User: What chemical problem does this site on the CD-NTase/cGAS isopeptidase of Vibrio cholerae serotype O1 pose for a nanobody?

Target: MMSDVELVFKDESDCLVVIMGHVVTRLLSYRQLHHLTPESAGVLIGERRGQHLVVCDISEPGSGDIRQRCRVDRRGVHHQSRVNEAFERSAGTHLYLGEWHTHPEDRPFPSATDRHSWRRNIVSDESMLLLIVGRKDFWLGKKERELITVFKKIES

Starting nanobody: QLQLVESGGGLVQAGGSLRLSCTASGSTYYMGWFRQGPGKEREFVAYISSDGGRTYYADSVKGRFTISRDNAKNTLYLQMNSLKSEDTAVYYCAALGTGTFLGRVWGKGTRVTVSS

Predicted complex (target, then binder):
């Protein structure tokens, strides 16, 4: 039986992030549990409720992406398409909220490469989520301009 | 990278008309308008698809506001007719990015004041 339990995160400013259960189940399916499992990446999609965020969907790896054990380059047009479809279906309330990718270690932690990539590619006046899926745990951060702050997982 | 610059705000009498413009520094997917009235949260006004073929409006502006775009000029428009005092707000241009960054980008806003 796959768990359909949401995850709730909170930062020091009382910003809450909820990842809906069906999204958690999909994220966990990409864990690098075997030595041949490639790194996966995609975007986080959902809505903003004040300073709080609800992740309602994700894009997933597909054709056009470059995937390796320790590297993924999400180039496929399907990531754009998923964001566009969510926006249309929600009449403009569901948006790109950030990015996710997997790490092969149990308790994930951002690499120097991750931090460099985020600094270059995620530039926004809105807070953007940075999610890393490890084998046994998650790491969640929030980027606001140049500042990255870290969330703590809490029970829902 | 993507930048949005609004113009066309100002003071107008109730019942009057005003046209807002927003110039984008590059290609965009959906573009749209939001507004924030005094003491209120920012609210959706209208969106238009990249090819101009699909438009969406908030109920409060349907029939009075028309969104359009000129892709040759990378410019978004909002024609506002039959203006009411409750239309007083700062109007913000928004666009969905394409390519590497898929997030929403905001302009700085342009103020519209509707006097009675």
């Amino acid at each position: 039986m796959m768990s359909d339990v949401e995850l709730v995160f909170k930062d020091e400013s009382d910003c809450l992030v909820v990842i809906m259960g069906h999204v958690v189940t999909r994220l966990l399916s990409y864990r690098q549990l075997h030595h041949l499992t490639p790194e996966s990446a995609g975007v986080l999609i959902g809505e903003r409720r004040g300073q709080h965020l609800v992740v309602c969907d994700i894009s997933e790896p597909g054709s056009g992406d470059i995937r390796q054990r320790c590297r993924v380059d999400r180039r496929g047009v399907h990531h754009q398409s998923r964001v566009n479809e969510a926006f249309e279906r929600s009449a403009g309330t569901h948006l790109y909220l950030g990015e996710w990718h997997t790490h092969p270690e149990d308790r994930p932690f951002p690499s120097a490469t991750d931090r460099h990539s985020w600094r270059r590619n995620i530039v926004s006046d809105e807070s953007m989520l940075l999610l890393i899926v490890g084998r046994k745990d998650f790491w969640l951060g929030k980027k606001e301009r140049e500042l990255i702050t870290v969330f703590k997982k809490i029970e829902s | 990278q993507l930048q949005l610059v609004e113009s066309g705000g100002g003071l107008v009498q109730a019942g009057g008309s005003l046209r807002l413009s927003c110039t984008a520094s590059g290609s965009t997917y959906y573009m749209g308008w939001f507004r924030q009235g005094p003491g209120k949260e920012r609210e959706f006004v209208a969106y238009i698809s990249s090819d101009g073929g699909r438009t969406y409006y908030a109920d409060s502006v349907k029939g009075r506001f028309t969104i359009s775009r000129d892709n040759a000029k990378n410019t978004l428009y909002l024609q506002m007719n039959s203006l009411k005092s409750e239309d007083t707000a700062v109007y913000y241009c928004a666009a969905l990015g394409t390519g590497t960054f898929l997030g929403r980008v905001w302009g700085k806003g342009t103020r519209v004041t509707v006097s009675s």

Model: A binder must cover hydrophobic side chains while satisfying their polar neighbours. A target helix presents Phe87 among Gln80, Asn84 and Glu88, while strands present Tyr96 and Met128 near an acidic loop bearing Asp125 and Glu126. Numbering is sequential along each chain, without an antibody scheme. Every structure and binding effect here is computed rather than measured.

User: Evaluate how L102N affects the starting design, our incumbent.

Model: It probably underperforms by a wide margin. The binder's Leu102, in CDR3, rests against target His79, Gln80 and Tyr96. Polar asparagine may cover that patch poorly, but the variant has no reliable pose to confirm this.

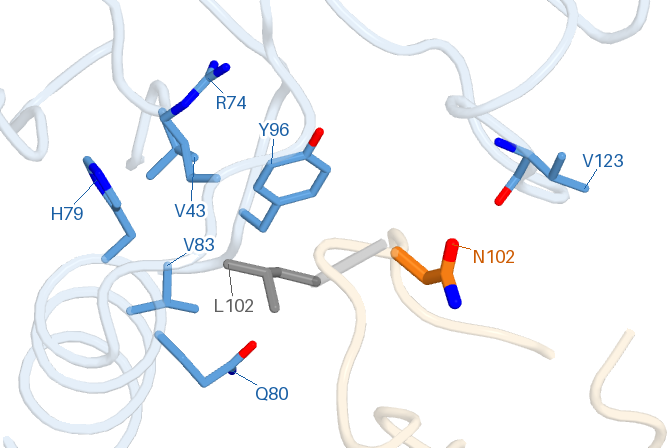
L102N, with the old side chain gray, the new one orange, and target residues including His79, Gln80 and Tyr96 blue. Only one of the repeated predictions is pictured each time, with dashes for its possible hydrogen bonds; the text goes by what most predictions agree on, which may be fewer bonds.

User: What's T98P/F101Y/G103A likely to do to binding?

Model: Likely diminish it greatly. Of these CDR3 residues, Phe101 contacts the target most, meeting its Tyr96, Ile122, Ser124 and Met128. The variant's placement is uncertain, and no single substitution can be blamed.

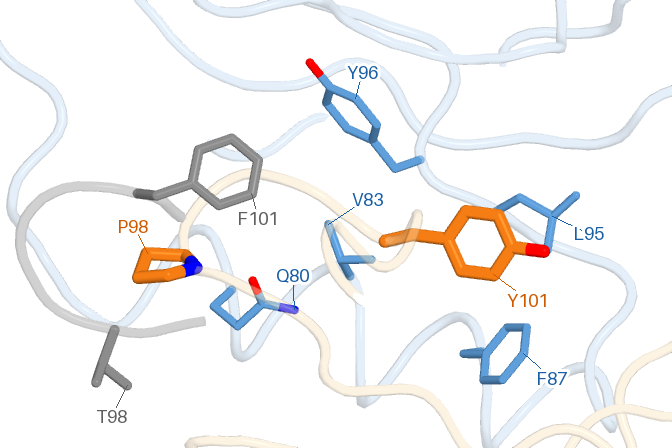
F101Y and T98P near target Gln80, Phe87 and Tyr96, with the old binder overlaid on the new pose.

User: Is Y30K/G99T/R104Y worse at binding than the incumbent?

Model: Yes, predicted to be far worse, with no dependable pose. It removes CDR1's Tyr30, which covers target Phe87 and hydrogen-bonds to Glu88, and CDR3's Arg104, which forms a salt bridge with target Glu126. Either loss could matter.

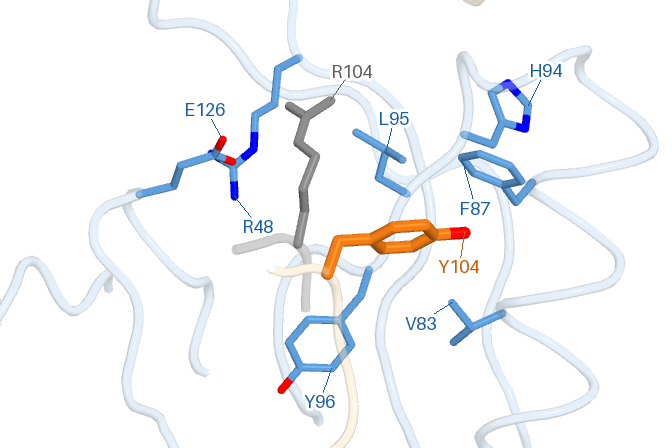
R104Y near target Arg48, Leu95 and Glu126.

User: Evaluate T98P alone: better binder, worse binder, or equivalent?

Model: A worse binder, as modelled. The binder's Thr98 grazes target Gln80, whereas proline finds no lasting contact. Proline restricts the backbone, which may explain why the pose moves and hydrogen bonds to target Glu88 and Arg74 disappear, though one forms to Gln80.

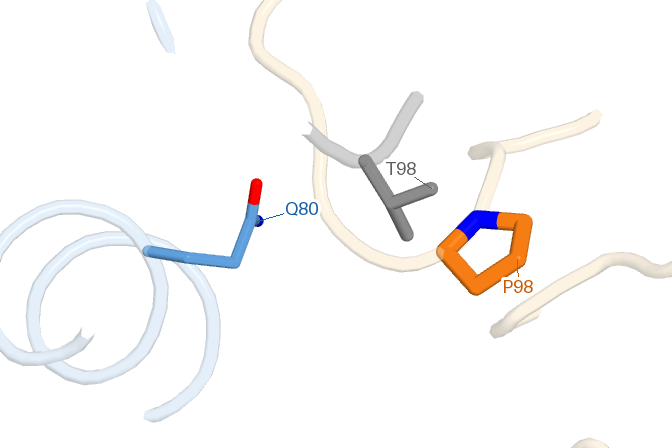
T98P beside target Gln80.

User: Evaluate Y47I/L96F/T98F/G99D against the incumbent.

Model: It probably underperforms badly. The binder's Tyr47, at the edge of CDR2, and Leu96, in CDR3, both lie against target Phe87. Reshaping them may spoil that fit, but no trustworthy pose emerges.

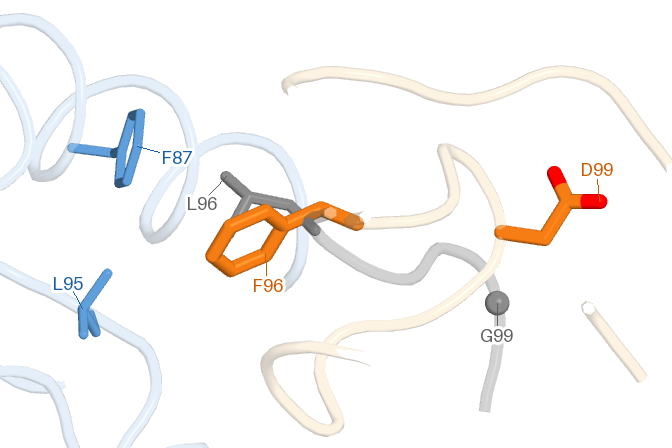
L96F and G99D with target Phe87 and Leu95.

User: What's L96F/T100Q/L102V/R104W likely to do?

Model: Likely weaken binding sharply. It resizes two interface leucines and removes the charge paired with target Glu126. Without a settled pose, their contributions remain unclear.

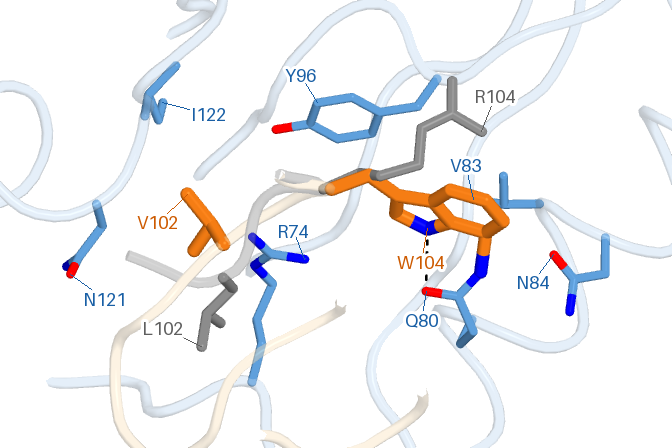
L102V and R104W near target Arg74, Gln80 and Tyr96, with the old binder overlaid on the new pose.

User: Is Y30A/L96M/T98S/G99Y worse than the incumbent?

Model: Yes, much worse in the prediction, and it cannot be placed reliably. Alanine lacks the ring and hydroxyl that binder Tyr30 offers target Phe87 and Glu88, one possible cause among several.

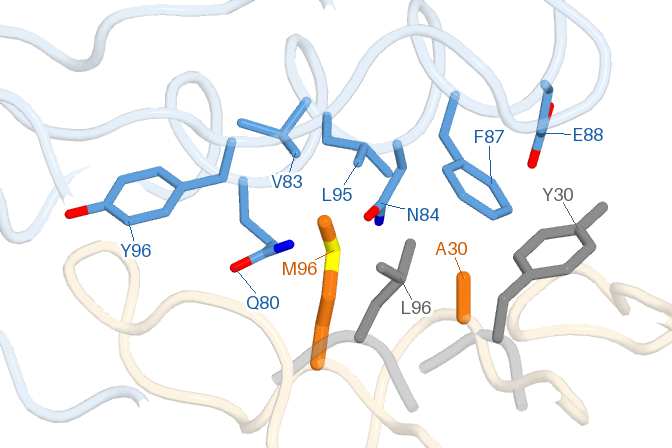
L96M and Y30A near target Asn84, Phe87 and Glu88.

User: Evaluate Y29W/T98P/F101Y: better, worse, or equivalent?

Model: A better predicted binder, and the new incumbent. In CDR1, Tyr29 meets only target Asn84, while the larger tryptophan also reaches Phe87 and Glu88. The pose moves, and binder Tyr101 keeps target Tyr96 but trades Ile122, Ser124 and Met128 for Arg74 and Gln80, polar surroundings that may suit its hydroxyl. Binder Leu102 leaves target His79 and Gln80.

T98P/F101Y fares badly alongside G103A, and T98P loses alone, so the combination appears to matter. Y29W is a plausible contributor, though it is not isolated.

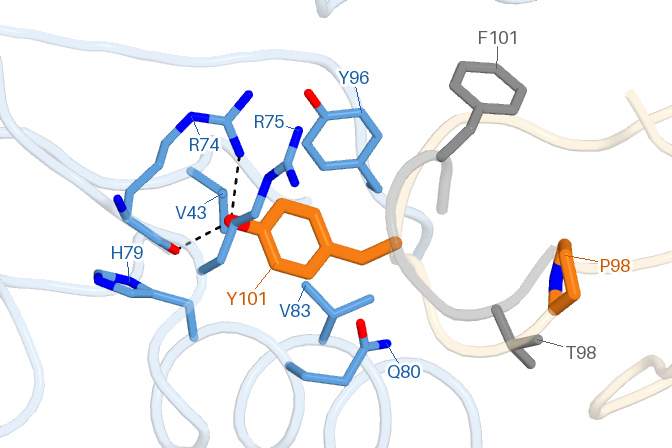
F101Y and T98P near target Arg74, Gln80 and Tyr96, with the old binder overlaid on the new pose.

User: Evaluate how Y30D/Y47L/G103H affects this incumbent.

Model: It probably underperforms severely. The binder loses two aromatic rings that contact target Phe87, and aspartate could repel target Glu88. That is inference, since the pose is unresolved.

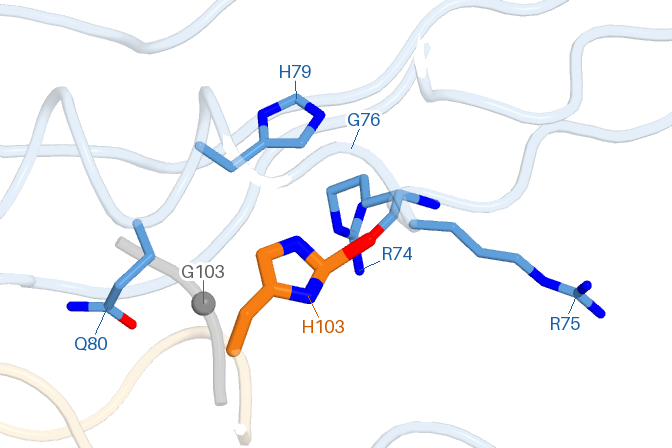
G103H near target Arg74, His79 and Gln80, with the old binder overlaid on the new pose.

User: What's Y30R/Y56M/R104N/V105R likely to do to binding?

Model: Likely diminish it greatly, despite new contacts. Binder Arg105 pairs with target Asp125, binder Asn104 replaces a salt bridge with hydrogen bonds, and binder Met56 reaches target Phe87. However, the nanobody shifts, and its positions 29 and 30 both leave target Phe87 and Glu88. Added polar contacts apparently cannot repay that lost aromatic cover.

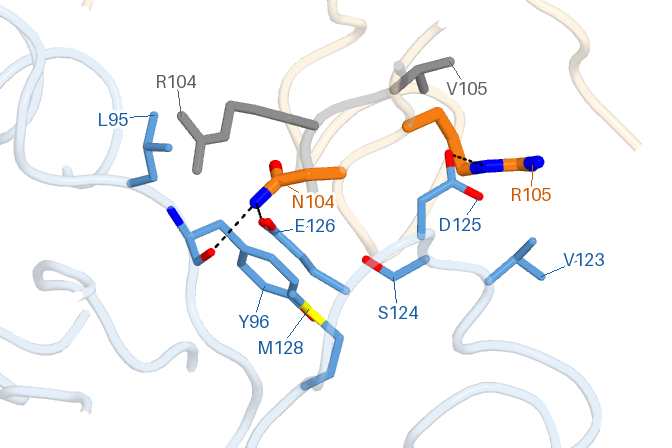
R104N and V105R near target Ser124, Asp125 and Glu126.

User: Is R54N/T100H/G103A worse than the incumbent?

Model: No, they're predicted to be comparable, so the incumbent stays. CDR2's Arg54 gives up its salt bridge to target Glu88, while binder His100 hydrogen-bonds through its backbone to target Gln80 and binder Ala103 meets target Met128. Gains and losses may cancel.

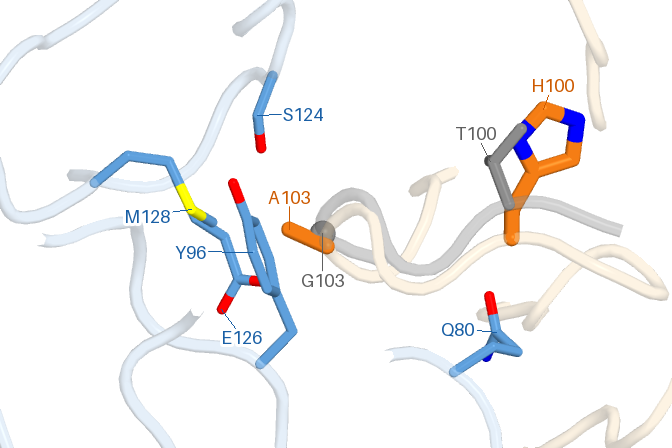
T100H and G103A near target Gln80, Tyr96 and Met128.

User: Evaluate Y47N/Y101T/R104L: better, worse, or equivalent?

Model: A far worse binder by prediction, with no credible pose. It strips away the rings facing target Phe87 and Tyr96, along with the charge facing Glu126, so several causes are possible.

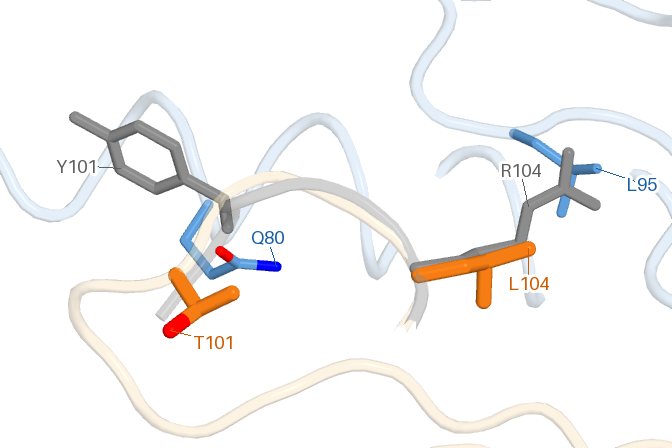
Y101T and R104L near target Gln80 and Leu95, with the old binder overlaid on the new pose.

User: Evaluate L102G against the incumbent.

Model: It probably outperforms it and is carried forward. Binder Leu102 now only skims target Tyr96 and Val123, and glycine similarly skims Tyr96 and Met128. The contacts don't explain the gain, though shedding a poorly buried leucine might help the loop settle.

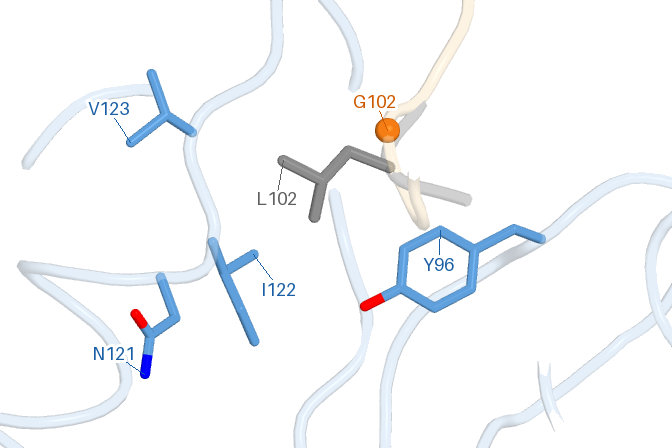
L102G near target Tyr96 and Val123.

User: What's Y47T likely to do to binding?

Model: Likely diminish it drastically. Binder Tyr47 lies against target Phe87 and Gly92, and with threonine no convincing pose remains. This round isolates the position, suggesting that a short, branched side chain cannot replace the ring's reach.

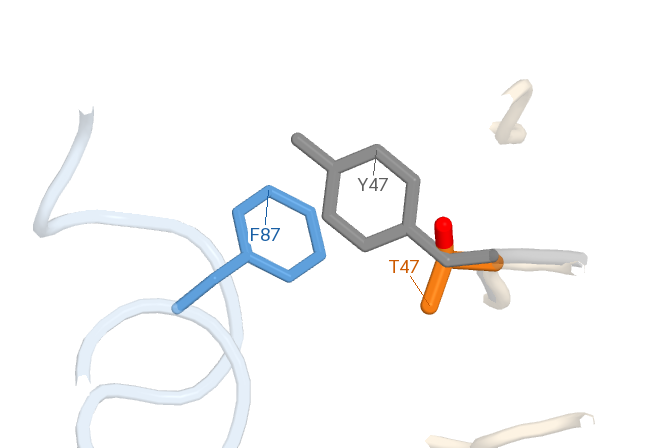
Y47T beside target Phe87, with the old binder overlaid on the new pose.

User: Is G102N worse than the incumbent?

Model: No, their computed binding is comparable, and glycine stays. Asparagine adds hydrogen bonds with target Val123 and Ser124. These may only repay the cost of removing water from the polar groups.

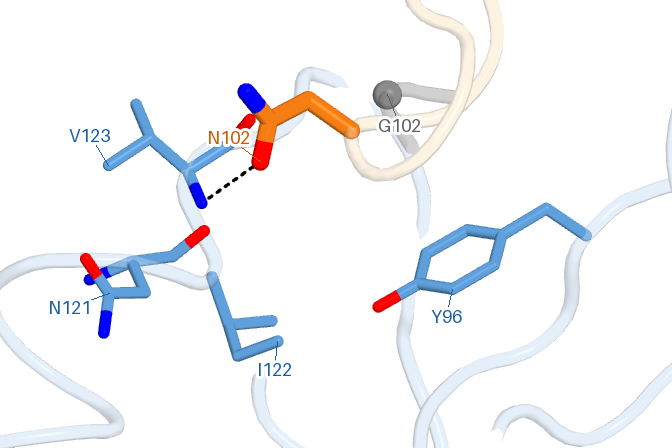
G102N near target Tyr96 and Val123.

User: Evaluate S50D/T100K/G102N/G103L: better, worse, or equivalent?

Model: A slightly better binder, as predicted, and it becomes the incumbent. Binder Leu103 settles against target Tyr96 and Met128, hydrophobic surfaces that glycine only brushes. Binder Asn102 hydrogen-bonds to target Gln80, and binder Lys100 keeps threonine's backbone bond to that same residue. CDR2's position 50 has no persistent contact before or after. The leucine packing plausibly helps, but the credit cannot be divided.

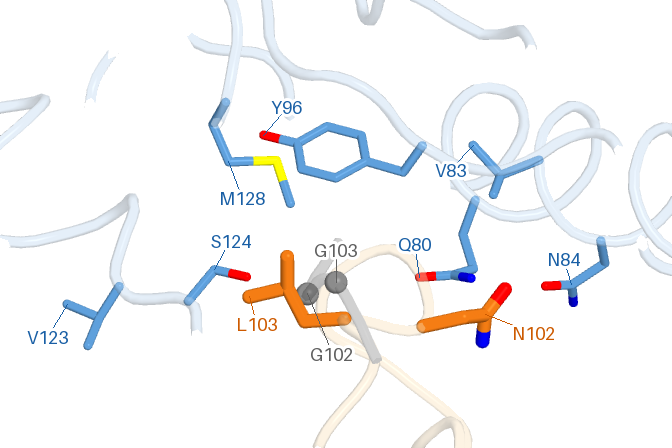
G103L and G102N near target Gln80, Tyr96 and Met128.

User: Evaluate how R54K/P98S/N102G/L103P affects this incumbent.

Model: It probably underperforms. Binder Lys54 keeps the salt bridge to target Glu88, and binder Pro103 still covers target Tyr96 and Met128. However, binder positions 100 and 102 both lose their hydrogen bonds to target Gln80, perhaps because relocating proline and adding glycine reshapes CDR3.

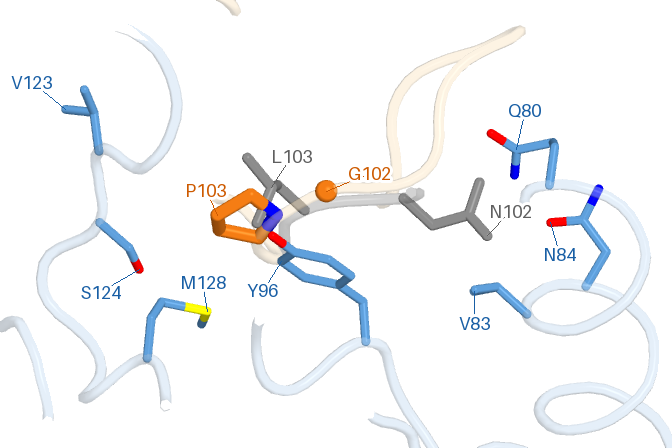
L103P and N102G near target Gln80, Tyr96 and Met128.

User: What's R54K alone likely to do?

Model: Likely nothing, so arginine stays. Both side chains contact target Glu88 and pair with its charge. This suggests that the previous round's decline involves its CDR3 substitutions.

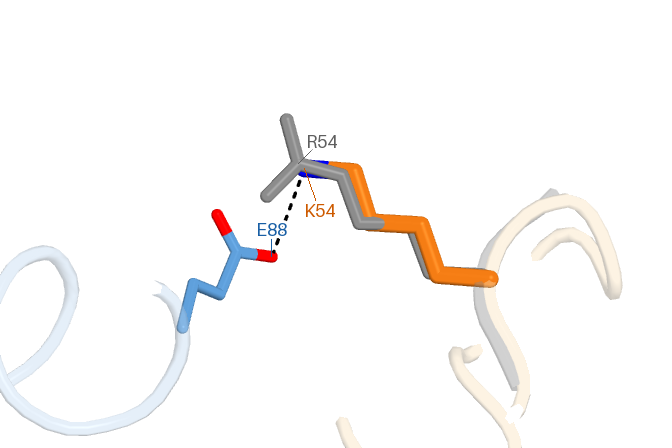
R54K beside target Glu88.

User: Is W29Y/Y101F/N102L/L103G worse than the incumbent?

Model: Yes, it is expected to be far worse, and its placement is uncertain. Restoring these starting residues removes the tryptophan over target Phe87, the tyrosine hydroxyl and asparagine near target Gln80, and the leucine against target Met128. The original side chains may also suit the altered loop poorly.

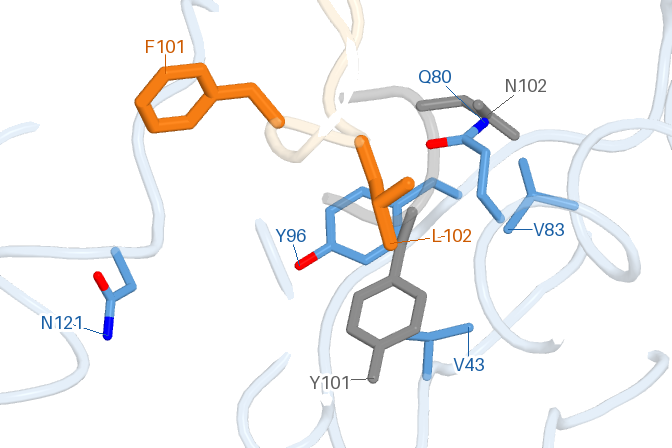
Y101F and N102L near target Val43, Gln80 and Tyr96.

User: Which design is best overall?

Model: The incumbent carrying Y29W/S50D/T98P/T100K/F101Y/L102N/G103L. It is predicted to bind far better than the start, with a confidently modelled interface.

Its sequence: QLQLVESGGGLVQAGGSLRLSCTASGSTWYMGWFRQGPGKEREFVAYISDDGGRTYYADSVKGRFTISRDNAKNTLYLQMNSLKSEDTAVYYCAALGPGKYNLRVWGKGTRVTVSS

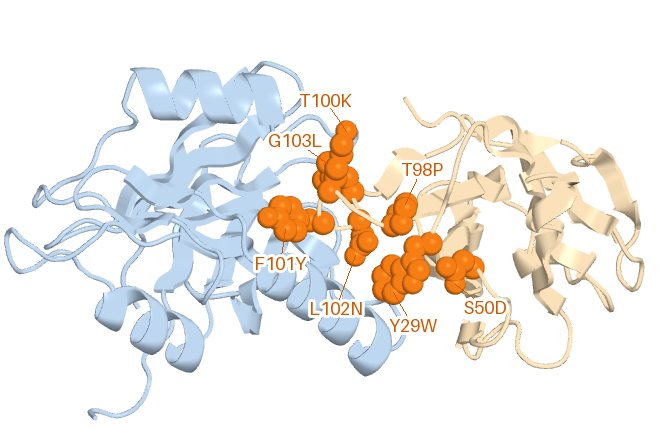
The whole final complex, with the target pale blue, the binder pale orange and side chains that differ from the start as orange spheres.

User: What does this target want from a binder?

Model: The predictions favor aromatic and hydrophobic cover around target Phe87, supplied by binder Trp29, Tyr30, Tyr47 and Leu96, with the clearest individual evidence for Tyr47. Target Glu88 takes a hydrogen bond from binder Tyr30 and pairs with arginine or lysine at binder position 54, although that charge may be dispensable.

In CDR3, they favor Tyr101 and Leu103 against target Tyr96, with the leucine also covering target Met128, and hydrogen bonds to target Gln80. Binder Arg104 and Trp106 meet the target's acidic loop, though neither is varied alone. Binder position 102 depends on context: leucine is strongly preferred to asparagine in the starting pose, while glycine or asparagine suits the shifted one.

They disfavor shortening binder Tyr47, introducing Pro98 alone, and combinations that remove the binder's Tyr30 or Arg104. Extra polar contacts appear to be a poor trade for aromatic cover of target Phe87.